# Reading a minibinder interface, substitution by substitution

The starting design was a helical minibinder of 69 residues, and its target was a DUF2384 domain-containing protein from a Gammaproteobacteria bacterium, possibly a single domain of it.

Target sequence: MNNVATKMFFRLAEEWGLNRNQQITLLGAPSERTFYRWRSGHIAHLPHDTLERISVLSGIRDATHVLLPIPERANAWVKRPNETFGGRSALDVMLLGRVEHLYQVRRLLESWIA

Starting design: MFKNLSPATRKVILVAKKRKLSASEVLRFFVRASKYNEEIAEFYVRIVDEFDGDLEKIAKKLKEIVEKA

Predicted starting complex, target first:
Amino acid sequence: MNNVATKMFFRLAEEWGLNRNQQITLLGAPSERTFYRWRSGHIAHLPHDTLERISVLSGIRDATHVLLPIPERANAWVKRPNETFGGRSALDVMLLGRVEHLYQVRRLLESWIA
Amino acid sequence: MFKNLSPATRKVILVAKKRKLSASEVLRFFVRASKYNEEIAEFYVRIVDEFDGDLEKIAKKLKEIVEKA
Repeated sequence: MNNVATKMFFRLAEEWGLNRNQQITLLGAPSERTFYRWRSGHIAHLPHDTLERISVLSGIRDATHVLLPIPERANAWVKRPNETFGGRSALDVMLLGRVEHLYQVRRLLESWIA
Repeated sequence: MFKNLSPATRKVILVAKKRKLSASEVLRFFVRASKYNEEIAEFYVRIVDEFDGDLEKIAKKLKEIVEKA
């Protein structure tokens, strides 16, 4: 079952200080009812799109902690204005709502690690 | 100041200079070296903190330090 994936996501959401609407957007825009069922742990099945999103988000979170070994700085990075995104934050890009926007951010971070 | 850095940190800087690493390559080199030496890690963390985790500014600063070594 996908309880591990949702626990990882909600931990990440706390670390990044995401509000409810931001969390819903990153998870692929589930209904509010579905979102709260996932948050409460009543999960029969997660969509493949949501699982993919959580996997990519987890990779982004992990990359920030590799590059920035101060947890506060790593967790704050997604909200930091970024020259690569024209002054927008990585979170601003991710909130555009499509899964390719998550991959765009992950690829940026991976370019600093590779 | 370069001479106030640990010998291990100075060695990493001089190697990066000799290899003529770009700013992104210098950043990666320090991230990797930090895994294996606490003094290098402490130096890198200081730079991270100085620039509030701004990866682009951190890379530029490390490159400047390497070039001036």

Every structure and every effect on binding described here was predicted by computation, and none was measured.

The binder's second helix lay against target Leu67 and the end of the target chain, around Trp112. Its third helix ran along target Leu67 to Arg73, and the following loop presented aspartates to target Arg73 and Arg80. Its fourth helix reached target Leu67, Leu68, Trp77, Glu83, Thr84 and Trp112. Each new design was made from, and compared with, the best one so far, called the incumbent. All substitutions were in the binder.

## Design 1

Phenylalanine 29, in the second helix, was changed to leucine. It had no lasting contact with the target. The prediction was a probable wash, and the starting design remained the incumbent. Leucine also stayed clear of the target, which likely explains the indifference.

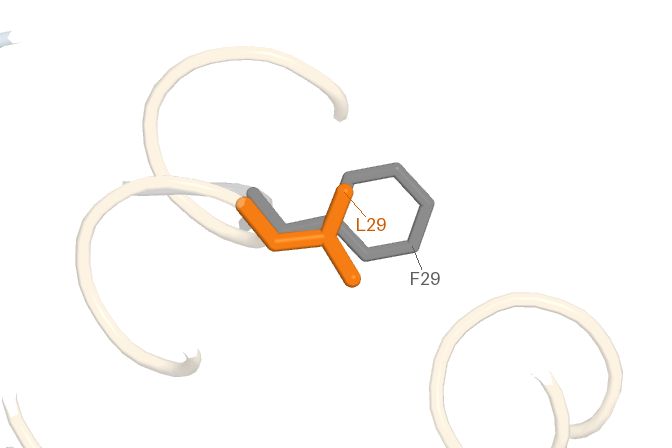
Phenylalanine 29 to leucine, with the old side chain gray and the new one orange; target residues, blue in close-ups, are too distant to appear here. Here and below, any dashes link polar atoms that lie close in one sampled model; only those that persist from model to model count as bonds in the text.

## Design 2

Lysine 11 to alanine, in the first helix, came with serine 24 to methionine, in the second. Lys11 had no steady partner on the target, while Ser24 rested against target Trp112. What the pair did was boost predicted binding, and both substitutions were carried forward. Ala11 stayed off the interface and Met24 still met Trp112. A long, nonpolar methionine plausibly covers an indole ring better than serine does, but neither substitution was tested alone.

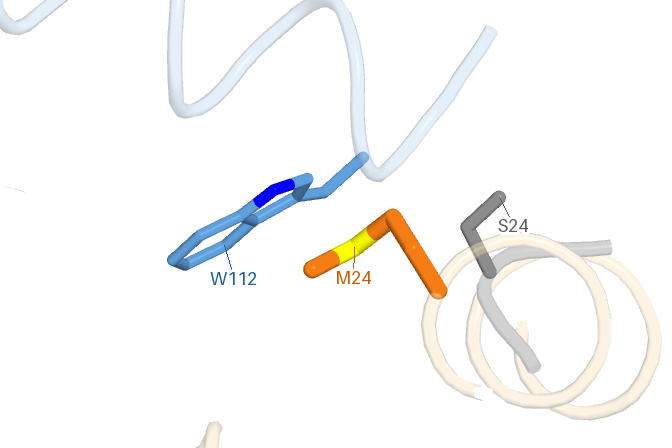
Serine 24 to methionine, beside target Trp112.

## Design 3

Phenylalanine 51 to aspartate, at the end of the third helix, was paired with aspartate 52 to threonine, in the loop. Phe51 grazed target Arg80, while Asp52 formed a salt bridge with target Arg73 and a backbone hydrogen bond to Arg80. Relative to the incumbent, the variant greatly reduced modelled binding. Asp51 made a backbone hydrogen bond to Arg73 and Thr52 hydrogen-bonded to Arg80. However, the salt bridges from binder positions 52 and 54 disappeared, as did the contact of binder Val48 with target Leu68. The new bonds apparently could not repay the combined disturbance.

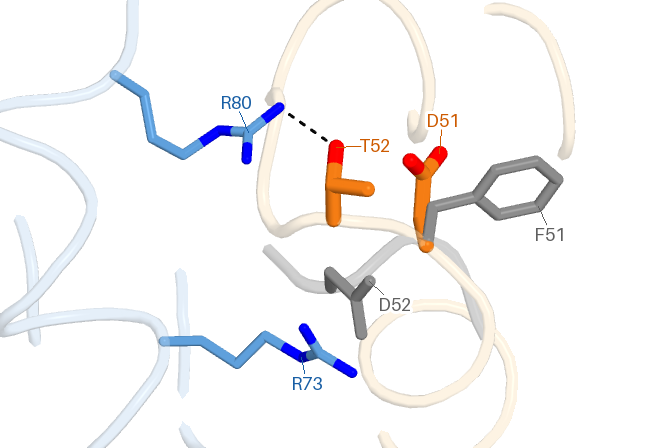
Phenylalanine 51 to aspartate and aspartate 52 to threonine, with target Arg73 and Arg80.

## Design 4

Valine 45, in the third helix, was changed to lysine. The valine lay against Pro69 and Ile70 in a target loop. With lysine included, the binder was expected to outbind the incumbent, and it became the new one. Lys45 touched the same residues, and a salt bridge from binder Lys60 to target Glu83 was lost, so the contacts do not explain the gain. Possibly lysine's hydrocarbon stem covered the loop while its charged tip stayed in water.

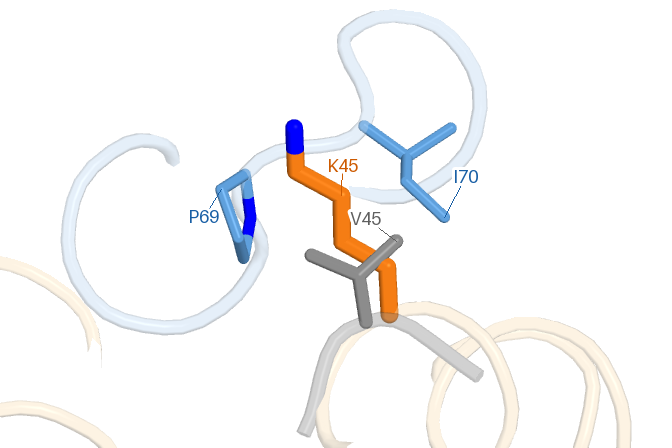
Valine 45 to lysine, against target Pro69 and Ile70.

## Design 5

Valine 31 to alanine shortened a second-helix side chain that lightly brushed target Val66 and Leu67. The computed verdict was a severely impaired binder. Ala31 kept those faint contacts, while binder Glu56 lost its contact with target Asn82. So little change hardly accounts for the result, though valine's extra bulk may have supported the binder's own packing.

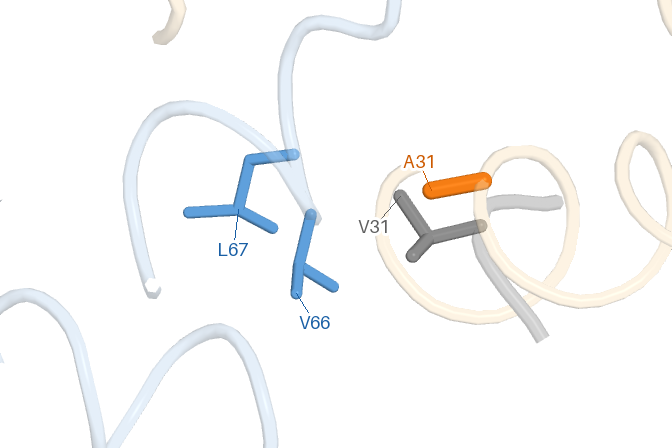
Valine 31 to alanine, near target Val66 and Leu67.

## Design 6

Tyrosine 44, in the third helix, was changed to histidine. The tyrosine hydrogen-bonded to the backbone of target Leu67 and leaned on target Pro69. The prediction was a probable impairment, and a large one. His44 kept both interactions, leaving the loss without a clear cause. Its smaller, more polar ring may have made them with poorer geometry.

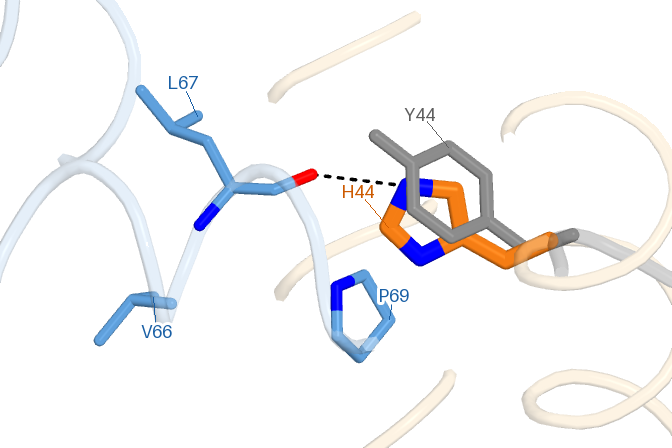
Tyrosine 44 to histidine, with target Val66, Leu67 and Pro69.

## Design 7

Aspartate 54 to leucine, in the loop, accompanied leucine 55 to phenylalanine, in the fourth helix. Asp54 had a salt bridge to target Arg80, and Leu55 sat among target Leu67, Leu68, Trp77 and Trp112. What these substitutions did was sharply reduce predicted binding. The binder could not be placed reliably on the target, so no new contacts could be read, and this design alone could not divide the blame.

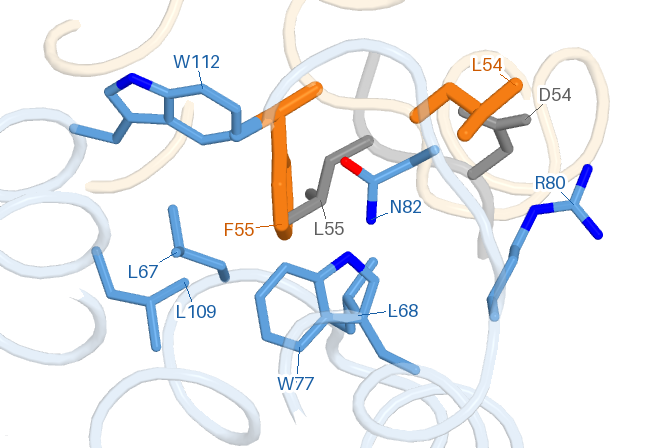
Aspartate 54 to leucine and leucine 55 to phenylalanine, with target residues including Leu67, Leu68, Trp77, Arg80 and Trp112.

## Design 8

Tyrosine 44 to isoleucine was combined with glutamate 56 to aspartate. Tyr44 engaged target Leu67 and Pro69. Glu56, in the fourth helix, touched target Asn82 and hydrogen-bonded to target Thr84 and the backbone of Glu83 and Thr84. Against the incumbent, modelled binding fell steeply, and no trustworthy arrangement of the complex emerged. Isoleucine lacks tyrosine's hydroxyl and aspartate has less reach than glutamate, so either could have broken hydrogen bonds.

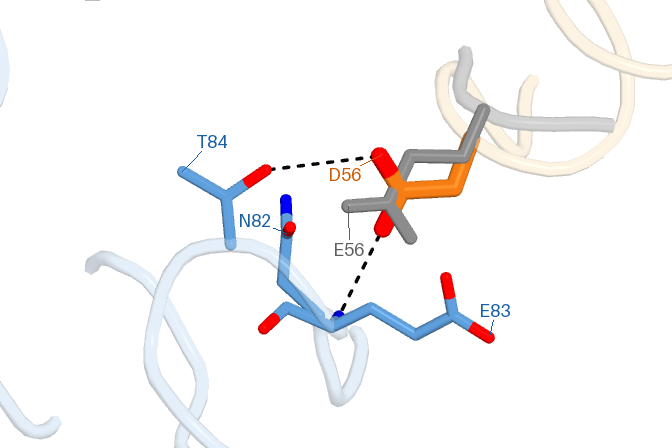
Glutamate 56 to aspartate, with target Asn82, Glu83 and Thr84.

## Design 9

Glutamate 56 to methionine replaced the same partner of target Asn82, Glu83 and Thr84, this time alone. With methionine present, the binder was expected to underperform the incumbent. Met56 settled against target Trp112 instead. Its side chain cannot reproduce a carboxylate's hydrogen bonds, and the nonpolar contact seemingly fell short of replacing them.

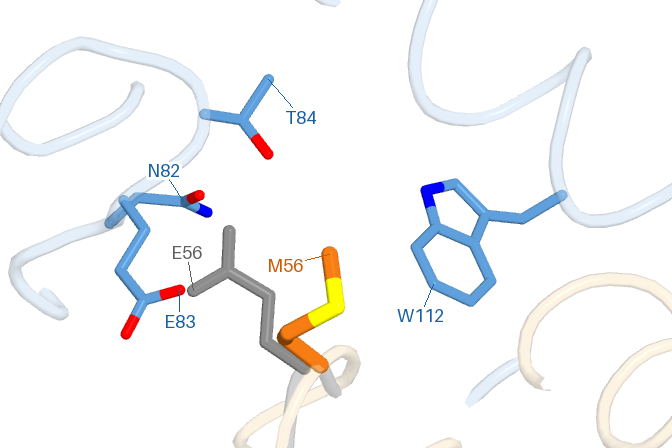
Glutamate 56 to methionine, with target Asn82, Glu83, Thr84 and Trp112.

## Design 10

Tyrosine 44 to glutamine put a flexible amide where the ring had met target Pro69 and bonded to the Leu67 backbone. The predicted verdict was a much weaker binder. Gln44 held no persistent target contact. Together with the histidine result, this suggests that hydrogen-bonding ability was insufficient without tyrosine's length and broad ring.

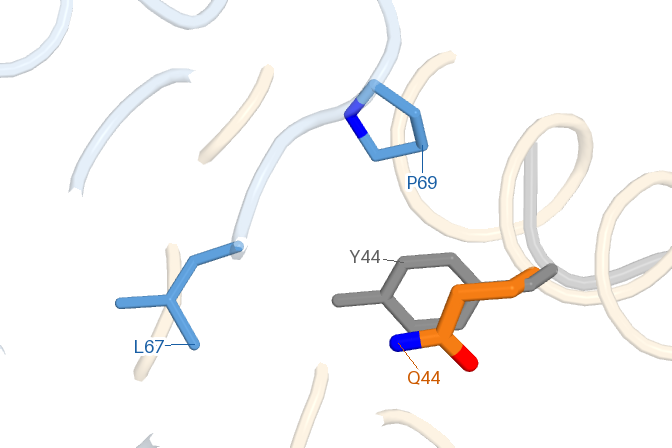
Tyrosine 44 to glutamine, with target Leu67 and Pro69.

## Design 11

Lysine 45, lying across target Pro69 and Ile70, was changed to asparagine. The computation pointed to a major impairment. Asn45 reached only Ile70, binder Val48 lost its own contact with Ile70, and binder Asp54 lost its salt bridge to target Arg80. A short polar side chain probably covers this nonpolar loop less well than valine or lysine.

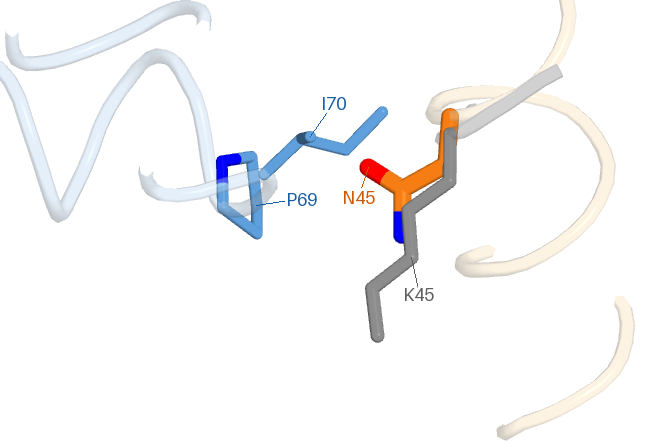
Lysine 45 to asparagine, beside target Pro69 and Ile70.

## Design 12

Lysine 45 to leucine came with aspartate 52 to histidine. Lys45 covered target Pro69 and Ile70, and Asp52 paired with target Arg73 while making a backbone hydrogen bond to target Arg80. What the pair did was cut predicted binding heavily. Leu45 preserved the loop contacts and His52 the backbone bond, but the salt bridges from binder positions 52 and 54 vanished. Removing a negative charge beside Arg73 is a plausible cause, although leucine may have contributed.

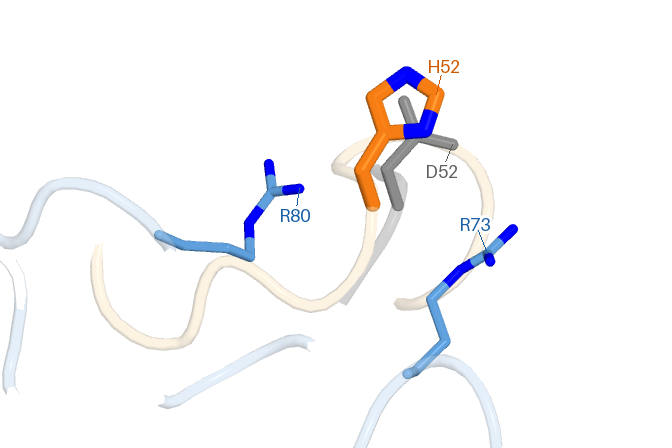
Aspartate 52 to histidine, with target Arg73 and Arg80.

## Design 13

Lysine 45 to aspartate and phenylalanine 51 to glycine both altered the third helix, where Lys45 met target Pro69 and Ile70 and Phe51 skimmed target Arg80. Relative to the incumbent, the variant greatly lowered computed binding. Asp45 touched only Ile70, Gly51 had no stable contact, and binder Val48 and Asp52 let go of target Ile70 and Arg73, respectively. Poor coverage of the target loop and a helix loosened by glycine could each have mattered.

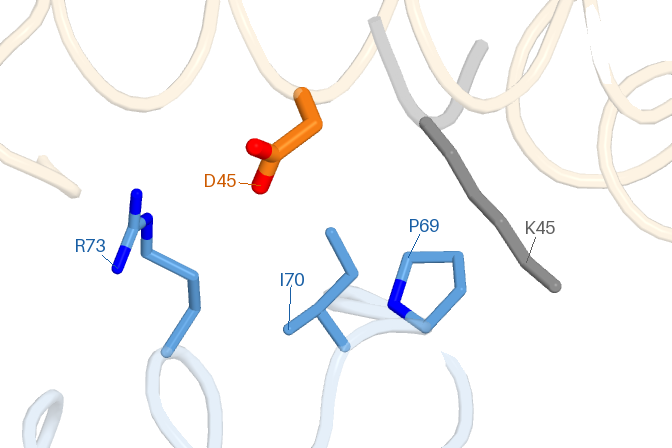
Lysine 45 to aspartate, with target Pro69, Ile70 and Arg73.

## Design 14

Aspartate 54 to serine replaced the loop residue that lay against target Arg80 and formed a salt bridge with it. With serine included, the binder was predicted to outbind the incumbent, and the substitution was carried forward. Ser54 only grazed Arg80. Binder Arg28 gained a hydrogen bond to the backbone of target Trp112, and binder Asp49 a backbone hydrogen bond to target Arg73. Binder Glu56 gave up target Asn82 and its bond to the Glu83 backbone, but now touched Trp112. The salt bridge was evidently dispensable, and serine may have let the binder settle more favorably elsewhere.

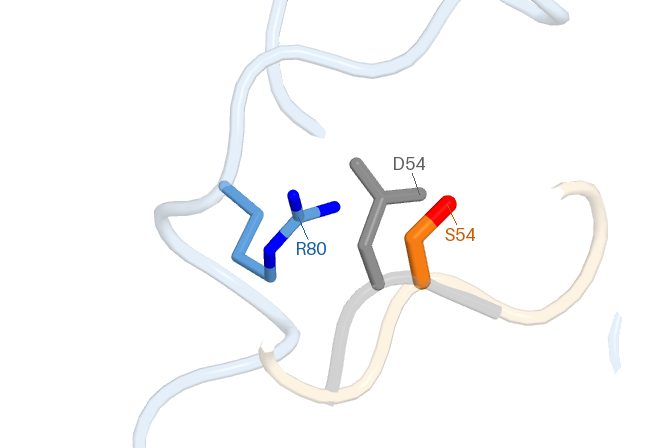
Aspartate 54 to serine, beside target Arg80.

## Design 15

Leucine 27 to tyrosine, in the second helix, was paired with serine 54 to alanine. Leu27 rested on target Trp112, and Ser54 just reached target Arg80. The modelled verdict was a strongly impaired binder. Tyr27 kept Trp112 and added packing and a hydrogen bond at target Leu67, while Ala54 still grazed Arg80. Binder Arg28 lost its bond to the Trp112 backbone. The larger ring may have shifted the helix, or alanine may have changed the loop.

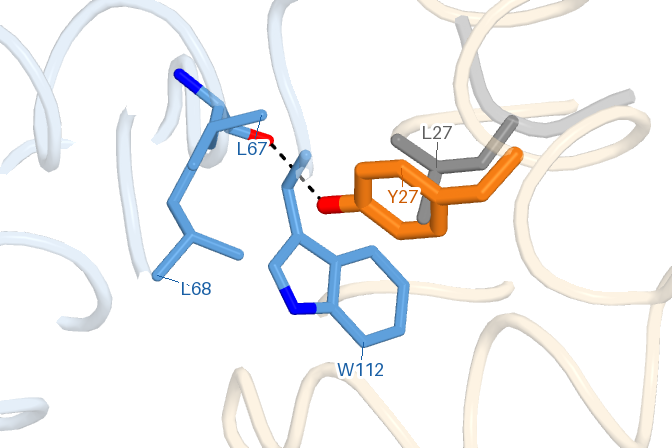
Leucine 27 to tyrosine, with target Leu67, Leu68 and Trp112.

## Design 16

Lysine 45 to tyrosine accompanied glutamate 56 to tyrosine. Lys45 lay on target Pro69 and Ile70, and Glu56 bonded to target Thr84 and touched target Trp112. What the substitutions did was drastically reduce expected binding. The binder's position became too uncertain to assign contacts. Either ring might have been too bulky for its site.

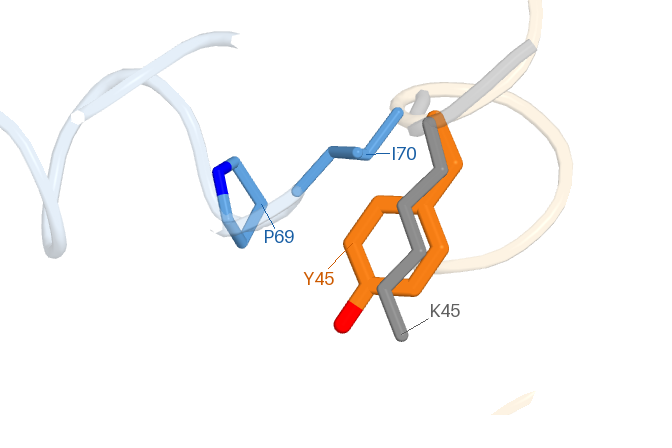
Lysine 45 to tyrosine, with target Pro69 and Ile70.

## Design 17

Leucine 55 to phenylalanine was now made alone. In the incumbent, Leu55 nestled against target Leu67, Leu68 and Trp112. Predicted binding dropped far below the incumbent's. Phe55 kept those neighbors and added target Trp77 and Leu109, but binder Arg28 lost its bond to the Trp112 backbone. The ring may have wedged the surfaces out of register, since touching more residues need not mean fitting better.

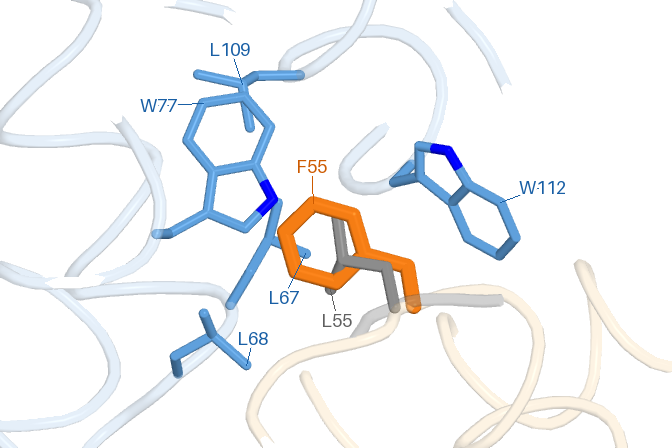
Leucine 55 to phenylalanine, among target Leu67, Leu68, Trp77, Leu109 and Trp112.

## Design 18

Arginine 32, in the second helix, was changed to threonine. The arginine hydrogen-bonded to the backbone of Ala114, the last residue of the target sequence. The prediction was a large impairment. Thr32 made no steady contact, and target Trp112 lost both its backbone bond from binder Arg28 and its contact with binder Glu56. Arginine's reach, and perhaps its charge, probably helped hold the end of the target chain in place.

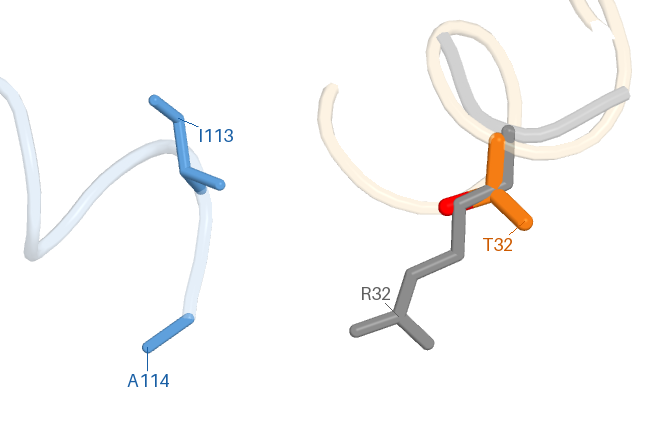
Arginine 32 to threonine, with target Ile113 and Ala114.

## What this target wants

Design 14 was the best overall, with a confidently modelled interface and far better predicted binding than the start. It carried lysine 11 to alanine, serine 24 to methionine, valine 45 to lysine and aspartate 54 to serine.

Final design: MFKNLSPATRAVILVAKKRKLSAMEVLRFFVRASKYNEEIAEFYKRIVDEFDGSLEKIAKKLKEIVEKA

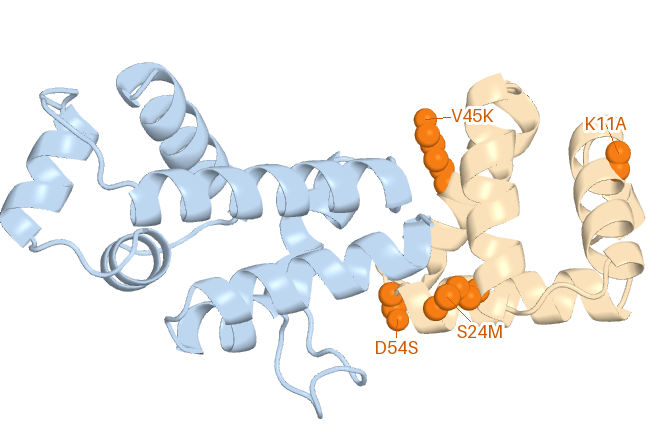
The final complex, with the target pale blue, the binder pale orange and the side chains that differ from the start as orange spheres.

The predictions favored closely fitted nonpolar side chains around target Leu67, Leu68 and Trp112, supplied by binder Met24, Leu27, Val31, Val48, Leu55 and Ala59. Of these, Val31 and Leu55 had the direct support of single substitutions. Along target Leu67 to Ile70, they favored tyrosine at binder position 44, offering a ring and a hydroxyl, and lysine at 45, with its long stem.

Among the binder's polar residues, the predictions favored long arginines at 28 and 32 bonding to the target's terminal backbone, aspartates at 49 and 52 facing target Arg73, and glutamate at 56 reaching target Thr84. Positions 28 and 49 were never varied, and 52 changed only alongside other positions. At 54, a small neutral serine was preferred to a salt-bridging aspartate.

The predictions argued against shrinking binder positions 31 or 32, replacing Tyr44, putting a short polar residue at 45, enlarging Leu55 to phenylalanine, or trading the hydrogen bonds of Glu56 for nonpolar contact alone.